# Binding enterobactin esterase with a minibinder

The target is enterobactin/ferric enterobactin esterase from Enterobacterales.

Target sequence: MKAIAPFSDRGDRTVVAGQSFGGLSALYAGLHWPERFGCVLSQSGSYWWPHRGGQQEGVLLEKLKAGEVSAEGLRIVLEAGIREPMIMRANQALYAQLHPIKESIFWRQVDGGHDALCWRGGLMQGLIDLWQPLFHDRS

Starting minibinder sequence: GDDDDDEIYLVFIYFDDDGNVKVLPVMPLEEFIEFAKNASDDEEEEFFDEFFDNAEDVDDAGLNPNFNPRPGGFDPDSLEALKRQLKRIFRALR

The two are predicted to dock like this:
Amino acid sequence: MKAIAPFSDRGDRTVVAGQSFGGLSALYAGLHWPERFGCVLSQSGSYWWPHRGGQQEGVLLEKLKAGEVSAEGLRIVLEAGIREPMIMRANQALYAQLHPIKESIFWRQVDGGHDALCWRGGLMQGLIDLWQPLFHDRS
Amino acid sequence: GDDDDDEIYLVFIYFDDDGNVKVLPVMPLEEFIEFAKNASDDEEEEFFDEFFDNAEDVDDAGLNPNFNPRPGGFDPDSLEALKRQLKRIFRALR
């Protein structure tokens, strides 16, 4: 496989994916560089960051609410497990912010926790969710 | 659409131990799935060795020069979780 080349101009055909802090980073990349990263797949994203305990919103959610970044044009899959309550709460808060203004956001709650075994099935399903709107009309 | 316009690319992002955002090589989704379905154990090991060896800092990947996601308080499990997830997907597809 060739070393990474400059990213494509086809952000609407590029899925950036990550888990935990990688999920946070994936959405961050999509929000700041949508021309390169138009489709985001986030599993157990650490959207509480940097405010542990969940009483204060994470910095990315604050930026979205303040209008400093916009999810317009992105397709997003958010997934979180029921056995990771701090992560789950942060993802639910993010979804609530994004859902009313974004028709292309998918939310999935899974029976799992913060580990790779739980993320295995969600990765493929999330890619299917993102991919179907590109090839099929979804009812 | 056009067949070229329908190609989907997959990019993985993770944090390294120093808190740097790393991006793995861009892969067409269909090639990722086909490789994962057909790879031998030796091919899988060689793929992951090369794949992670070619990770680049986001700043060095030709992205916007102002890209600097410094979330702080990094979760060091991000890299290892991604490695485990990819290996499990490869085994599940074979």

All structures and binding outcomes here come from computation, and none was measured in an experiment.

## 1. Leu24 to Ile and Glu30 to Asp

Replacing the binder's Leu24 with Ile and Glu30 with Asp was predicted to weaken binding. The first replacement moved a branch point closer to the backbone in a loop, and the second shortened an acidic side chain in helix 1. Neither this variant nor the starting design could be placed reliably on the target, so contacts could not explain the loss. Both replacements were dropped.

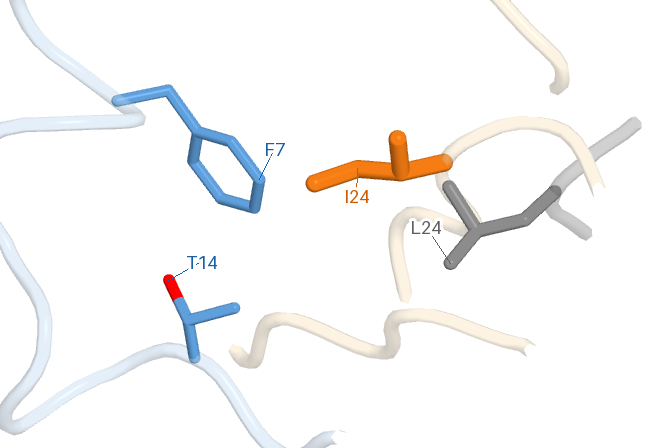
Leu24 to Ile near target Phe7 and Thr14, with the old binder laid onto the new pose, the old side chain gray, the new one orange and target residues blue. These views use one predicted model apiece and draw its polar contacts as dashes; the text follows the consensus of the predictions, so the two can differ.

## 2. Ile8 to Val and Asn68 to Gly

With Ile8 changed to Val and Asn68 to Gly, predicted binding was weaker. Both replacements trimmed loop side chains, and glycine also allows more backbone motion. The binder's position remained uncertain, and neither change could be singled out. The starting design was retained.

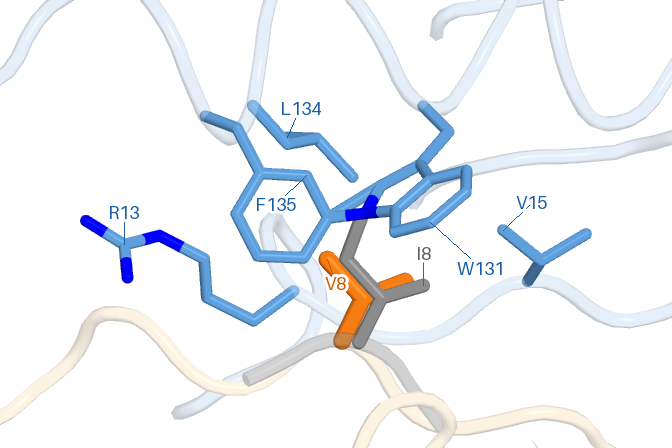
Ile8 to Val, shown with target Arg13, Val15, Trp131, Leu134 and Phe135.

## 3. Phe67 to Tyr

Changing Phe67 to Tyr left predicted binding about the same. It added a hydroxyl to an aromatic ring in a binder loop, but there was no dependable model of what that ring touched. Phe67 stayed.

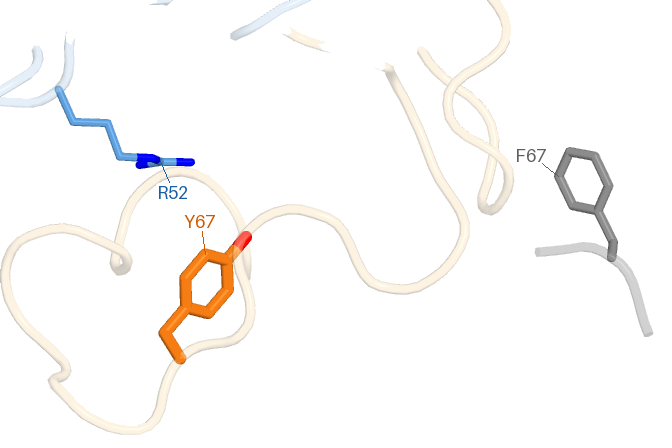
Phe67 to Tyr near target Arg52, with the old binder laid onto the new pose.

## 4. Ile13 to Phe

Ile13 to Phe, in the binder's first strand, was predicted to weaken binding. A bulky ring may have fitted less well than a β-branched side chain, a type well suited to strands, though no trustworthy complex was available to check this. The starting design remained the best design so far.

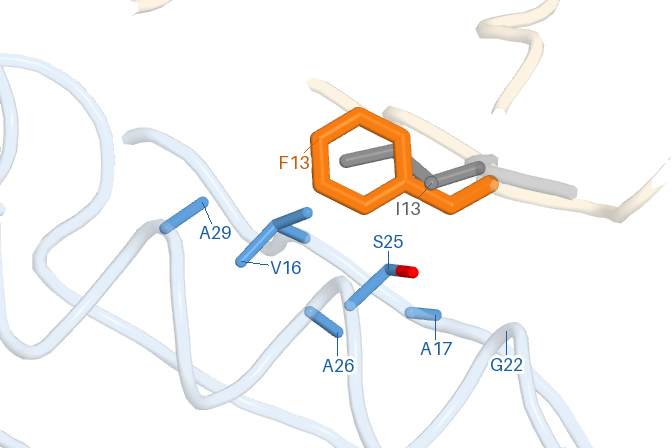
Ile13 to Phe, shown with target Val16, Ala17, Gly22, Ser25, Ala26 and Ala29.

## 5. Val11 to Thr and Val26 to Lys

Predicted binding was stronger with Val11 changed to Thr and Val26 to Lys, and the binder now took up a well-defined position. In strand 1, Thr11 formed backbone hydrogen bonds with the backbone of target Val15 and Ala17 and rested against target Val16 and Phe37. Lys26, in a loop, lay against target Phe7 and Ser8.

Threonine keeps valine's strand-friendly branching while adding polarity, and lysine offers a longer reach. Either could have helped. Both were carried forward.

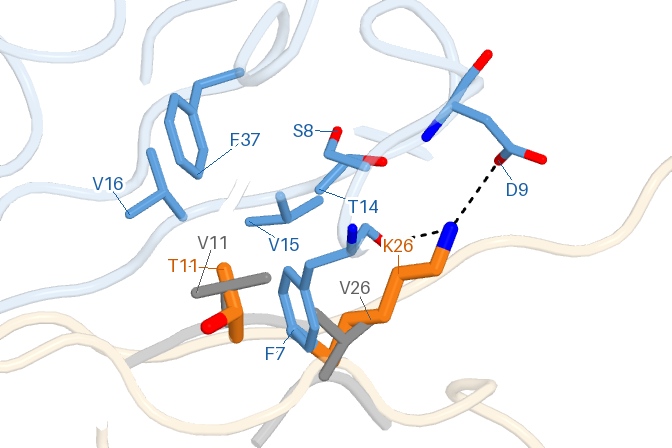
Val11 to Thr and Val26 to Lys, shown with target Phe7, Ser8, Asp9, Thr14, Val15, Val16 and Phe37.

## 6. Gln85 to Leu

Gln85 to Leu, in helix 3, was predicted to strengthen binding over the best design so far. The glutamine had hydrogen-bonded to target Gln19, Gln43 and the backbone of Trp119, while packing against target Gln19, Trp119 and Leu123. Leucine gave up those bonds and the Leu123 contact, nestling among target Gln19, Trp119 and Arg120.

A buried amide must shed its water, so its hydrogen bonds may bring little net gain. A nonpolar side chain plausibly suited the tryptophan ring and arginine's hydrocarbon stem better. Leu85 was kept.

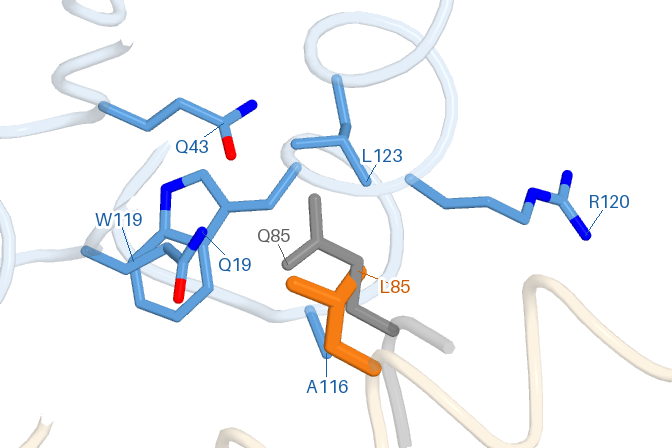
Gln85 to Leu, shown with target Gln19, Gln43, Ala116, Trp119, Arg120 and Leu123.

## 7. Asp6 to Thr and Phe67 to Tyr

Together, Asp6 to Thr and Phe67 to Tyr made little difference to predicted binding. Binder Asp6 had only grazed target Leu134 and Phe135, whereas Thr6 settled against Phe135. Binder Phe67 had touched target Phe21, Leu24 and Trp49, but Tyr67 retained only Trp49. A gain in one loop may have offset a loss in the other. Neither replacement was adopted.

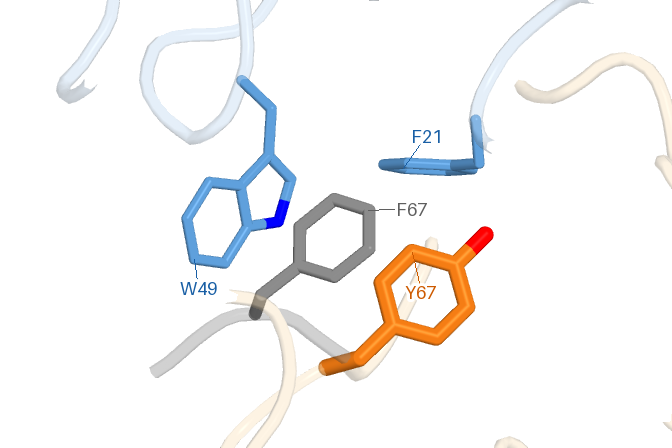
Phe67 to Tyr near target Phe21 and Trp49, with the old binder laid onto the new pose.

## 8. Ala92 to Gln

Predicted binding was essentially unchanged by Ala92 to Gln in helix 3. The longer side chain turned a marginal contact with target Arg120 into firmer packing. However, binder Arg88 now sat close to that same arginine, and repulsion between the positive charges may have cancelled any benefit. Ala92 stayed.

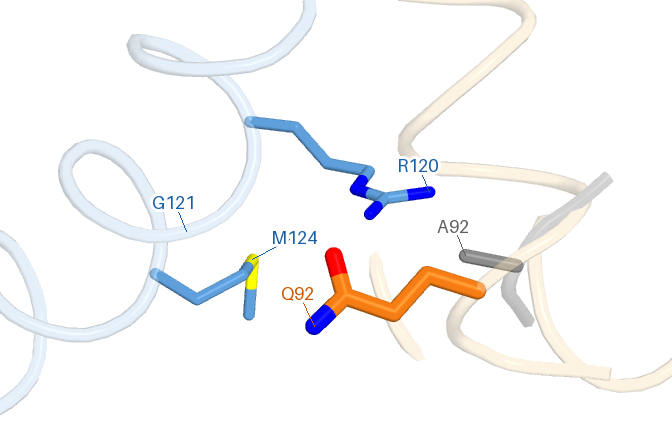
Ala92 to Gln, shown with target Arg120, Gly121 and Met124.

## 9. Val21 to Ala

Shortening Val21 to Ala in strand 2 was predicted to weaken binding. Valine had only brushed target Ser25, and alanine made no lasting contact. Elsewhere, binder Ile13 lost target Ala26, and binder Asp75 lost target Phe21. Binder Phe15 gained target Ser25, and binder Asp6 gained packing and a salt bridge with target Arg138.

These scattered shifts suggested that valine mattered mainly by supporting the binder's own strands, for which alanine is less suited. Val21 was retained.

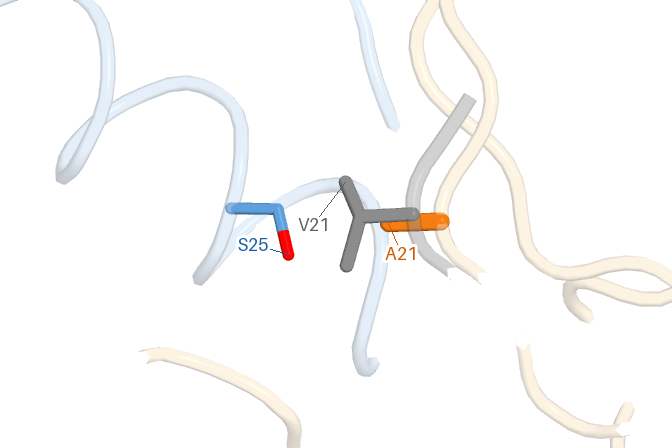
Val21 to Ala, shown with target Ser25.

## 10. Phe15 to Val and Pro76 to Phe

The variant combining Phe15 to Val with Pro76 to Phe had stronger predicted binding. In strand 1, Val15 met target Phe21 just as the larger ring had. In a loop, Phe76 lightly touched target Ser20, where proline had made no persistent contact. Binder Lys26 also gained packing against target Phe7, while binder Asp75 lost target Phe21.

Valine may have suited the strand better, or removing proline may have relaxed the loop, but the effects were not separated. Both replacements entered the best design so far.

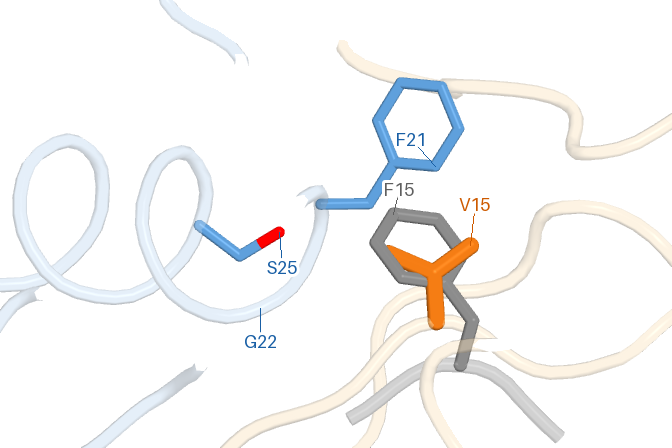
Phe15 to Val, shown with target Phe21, Gly22 and Ser25.

## 11. Glu56 to His and Phe67 to Tyr

Glu56 to His with Phe67 to Tyr left predicted binding roughly level. His56 lost the loop's faint contact with target Arg36. Tyr67 kept phenylalanine's packing against target Leu24, Ser25 and Trp49, added target Tyr28, and hydrogen-bonded to the side chain and backbone of target Ser25.

Meanwhile, binder Lys26 lost its hydrogen bond to the backbone of target Ser8, and binder Leu63 lost target Ala29. A richer set of contacts at one position had not improved the whole, and both replacements were set aside.

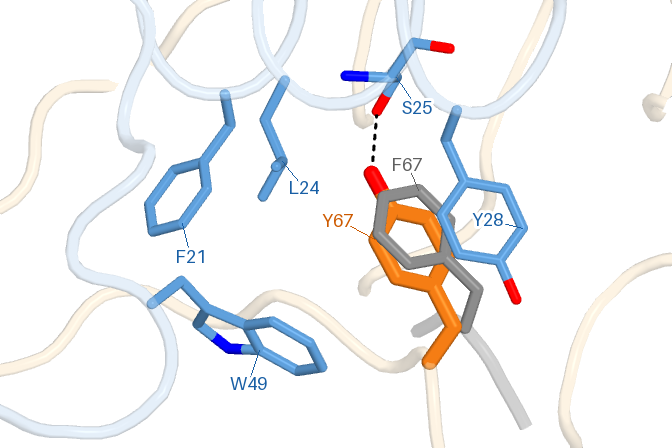
Phe67 to Tyr, shown with target Phe21, Leu24, Ser25, Tyr28 and Trp49.

## 12. Pro69 to Thr and Arg88 to His

Replacing Pro69 with Thr and Arg88 with His had no clear effect on predicted binding. The loop proline's contact with target Phe21 disappeared, while His88 in helix 3 lay against target Ala116 and Leu117 as arginine had. Binder Val21 gained target Ser25, and binder Ala61 gained target Trp33. Packing at position 88 apparently did not require arginine. The variant was not kept.

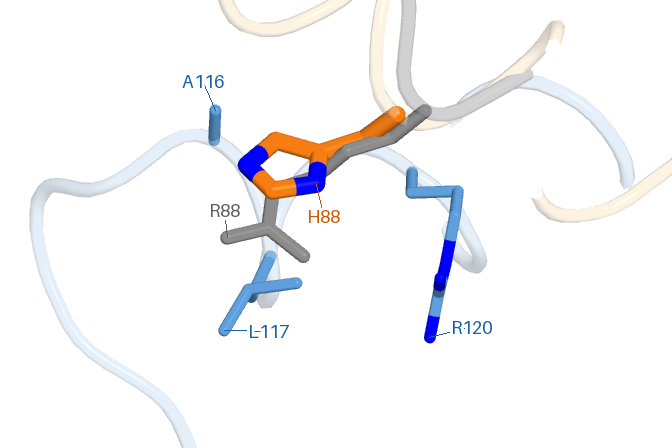
Arg88 to His, shown with target Ala116, Leu117 and Arg120.

## 13. Lys26 to Val

Returning Lys26 to Val left predicted binding about where it was. Lysine had packed against target Phe7 and hydrogen-bonded to target Thr14 and the backbone of Ser8, while valine merely skimmed Thr14. Those lysine contacts therefore seemed dispensable here. This hinted that Thr11 had mattered more in variant 5, although the surrounding sequence had since changed. Lys26 stayed.

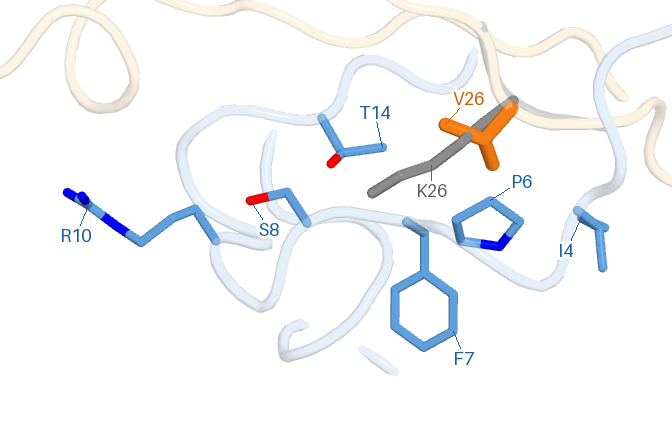
Lys26 to Val, shown with target Ile4, Pro6, Phe7, Ser8, Arg10 and Thr14.

## 14. Glu44 to Ile and Gly72 to Pro

Glu44 to Ile in helix 2, paired with Gly72 to Pro in a loop, was predicted to strengthen binding. Neither position touched the target consistently before or after. Elsewhere, binder Pro25, Met27 and Pro28 gained packing against target Ala3, Met1 and Ile4, respectively. Binder Lys26 lost target Phe7, and binder Ile89 lost target Leu123.

The benefit was presumably indirect: proline can stiffen a loop, and isoleucine might have altered packing within the binder. Both were carried forward.

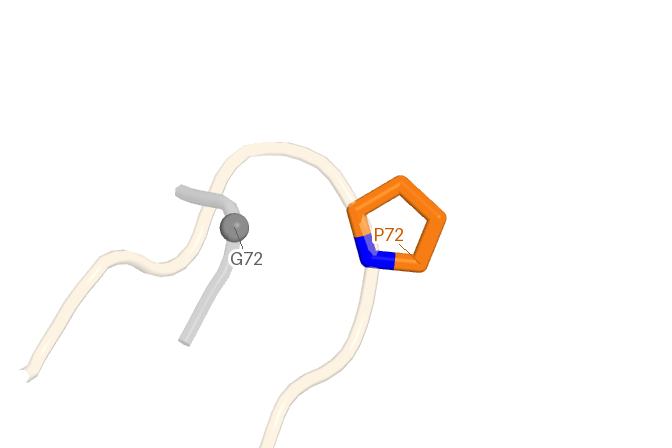
Gly72 to Pro, with no target residue close enough to be drawn.

## 15. Ile8 to Leu and Arg88 to Glu

With Ile8 changed to Leu and Arg88 to Glu, predicted binding held about steady. Leu8 kept the loop's contact with target Trp131 and added target Arg13 and Val15. Glu88 kept target Leu117, lost Ala116 and formed a salt bridge with target Arg120.

Binder Leu10 and Asp59 gained target Leu127 and Trp33, respectively, but binder Phe74 lost target Trp48. The lost packing may have balanced the gains, and salt bridges exposed to water often add little. The best design so far was unchanged.

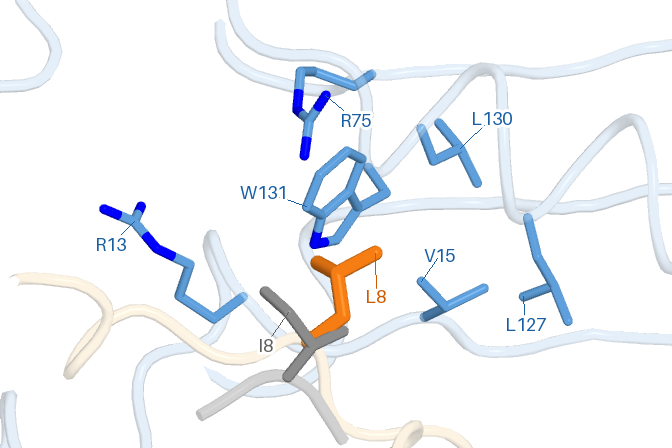
Ile8 to Leu, shown with target Arg13, Val15, Arg75, Leu127, Leu130 and Trp131.

## 16. Phe12 to Val and Val58 to Leu

Predicted binding was far weaker after Phe12 to Val and Val58 to Leu, and the binder sat differently on the target. In strand 1, Phe12 had packed against target Ala17 and Leu123, whereas Val12 met target Trp131 instead. Leu58 lost the loop's slight contact with target Phe7. Losing a large hydrophobic anchor was the likelier cause, though neither replacement was tested alone. Both were discarded.

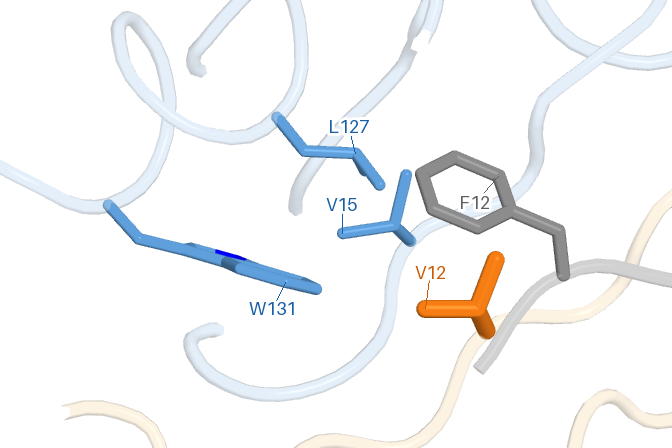
Phe12 to Val near target Val15, Leu127 and Trp131, with the old binder laid onto the new pose.

## The resulting design

Variant 14 was the best overall, carrying Thr11, Val15, Lys26, Ile44, Pro72, Phe76 and Leu85. Its predicted binding was far stronger than that of the starting design, and its interface was modelled with confidence.

Final sequence: GDDDDDEIYLTFIYVDDDGNVKVLPKMPLEEFIEFAKNASDDEIEEFFDEFFDNAEDVDDAGLNPNFNPRPPGFDFDSLEALKRLLKRIFRALR

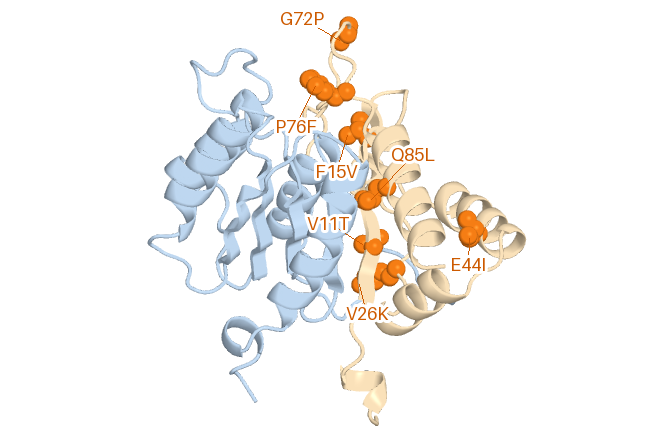
The whole final complex, with the target pale blue, the binder pale orange and side chains that differ from the start as orange spheres.

## What this target wants from a binder

The predictions favored a binder strand paired with the target's backbone at Arg13, Val15 and Ala17, through binder Tyr9, Thr11 and Ile13. Compact, β-branched side chains suited binder positions 11, 13 and 15, while the large ring of Phe12 covered target Ala17 and Leu123. In helix 3, they favored nonpolar leucine over glutamine at position 85, against target Gln19, Trp119 and Arg120.

Hydrophobic packing surrounded this core in the model. Binder Ile8 and Leu29 met target Trp131, binder Leu63 and Phe67 met target Tyr28, and binder Phe74 met target Phe21 and Trp48. Binder residues 25 to 28 followed the target's N-terminal segment, while acidic Asp5 and Asp6 paired with target Arg10 and Arg13. Away from the interface, Ile44 and Pro72 were favored as a pair.

The predictions argued against alanine at binder position 21 and, less certainly, against phenylalanine at 13 or a smaller side chain at 12. Variants offering new polar contacts through Tyr67 or Glu88 showed no net predicted gain, so preserving the paired strand and its hydrophobic packing appeared more useful than adding such bonds.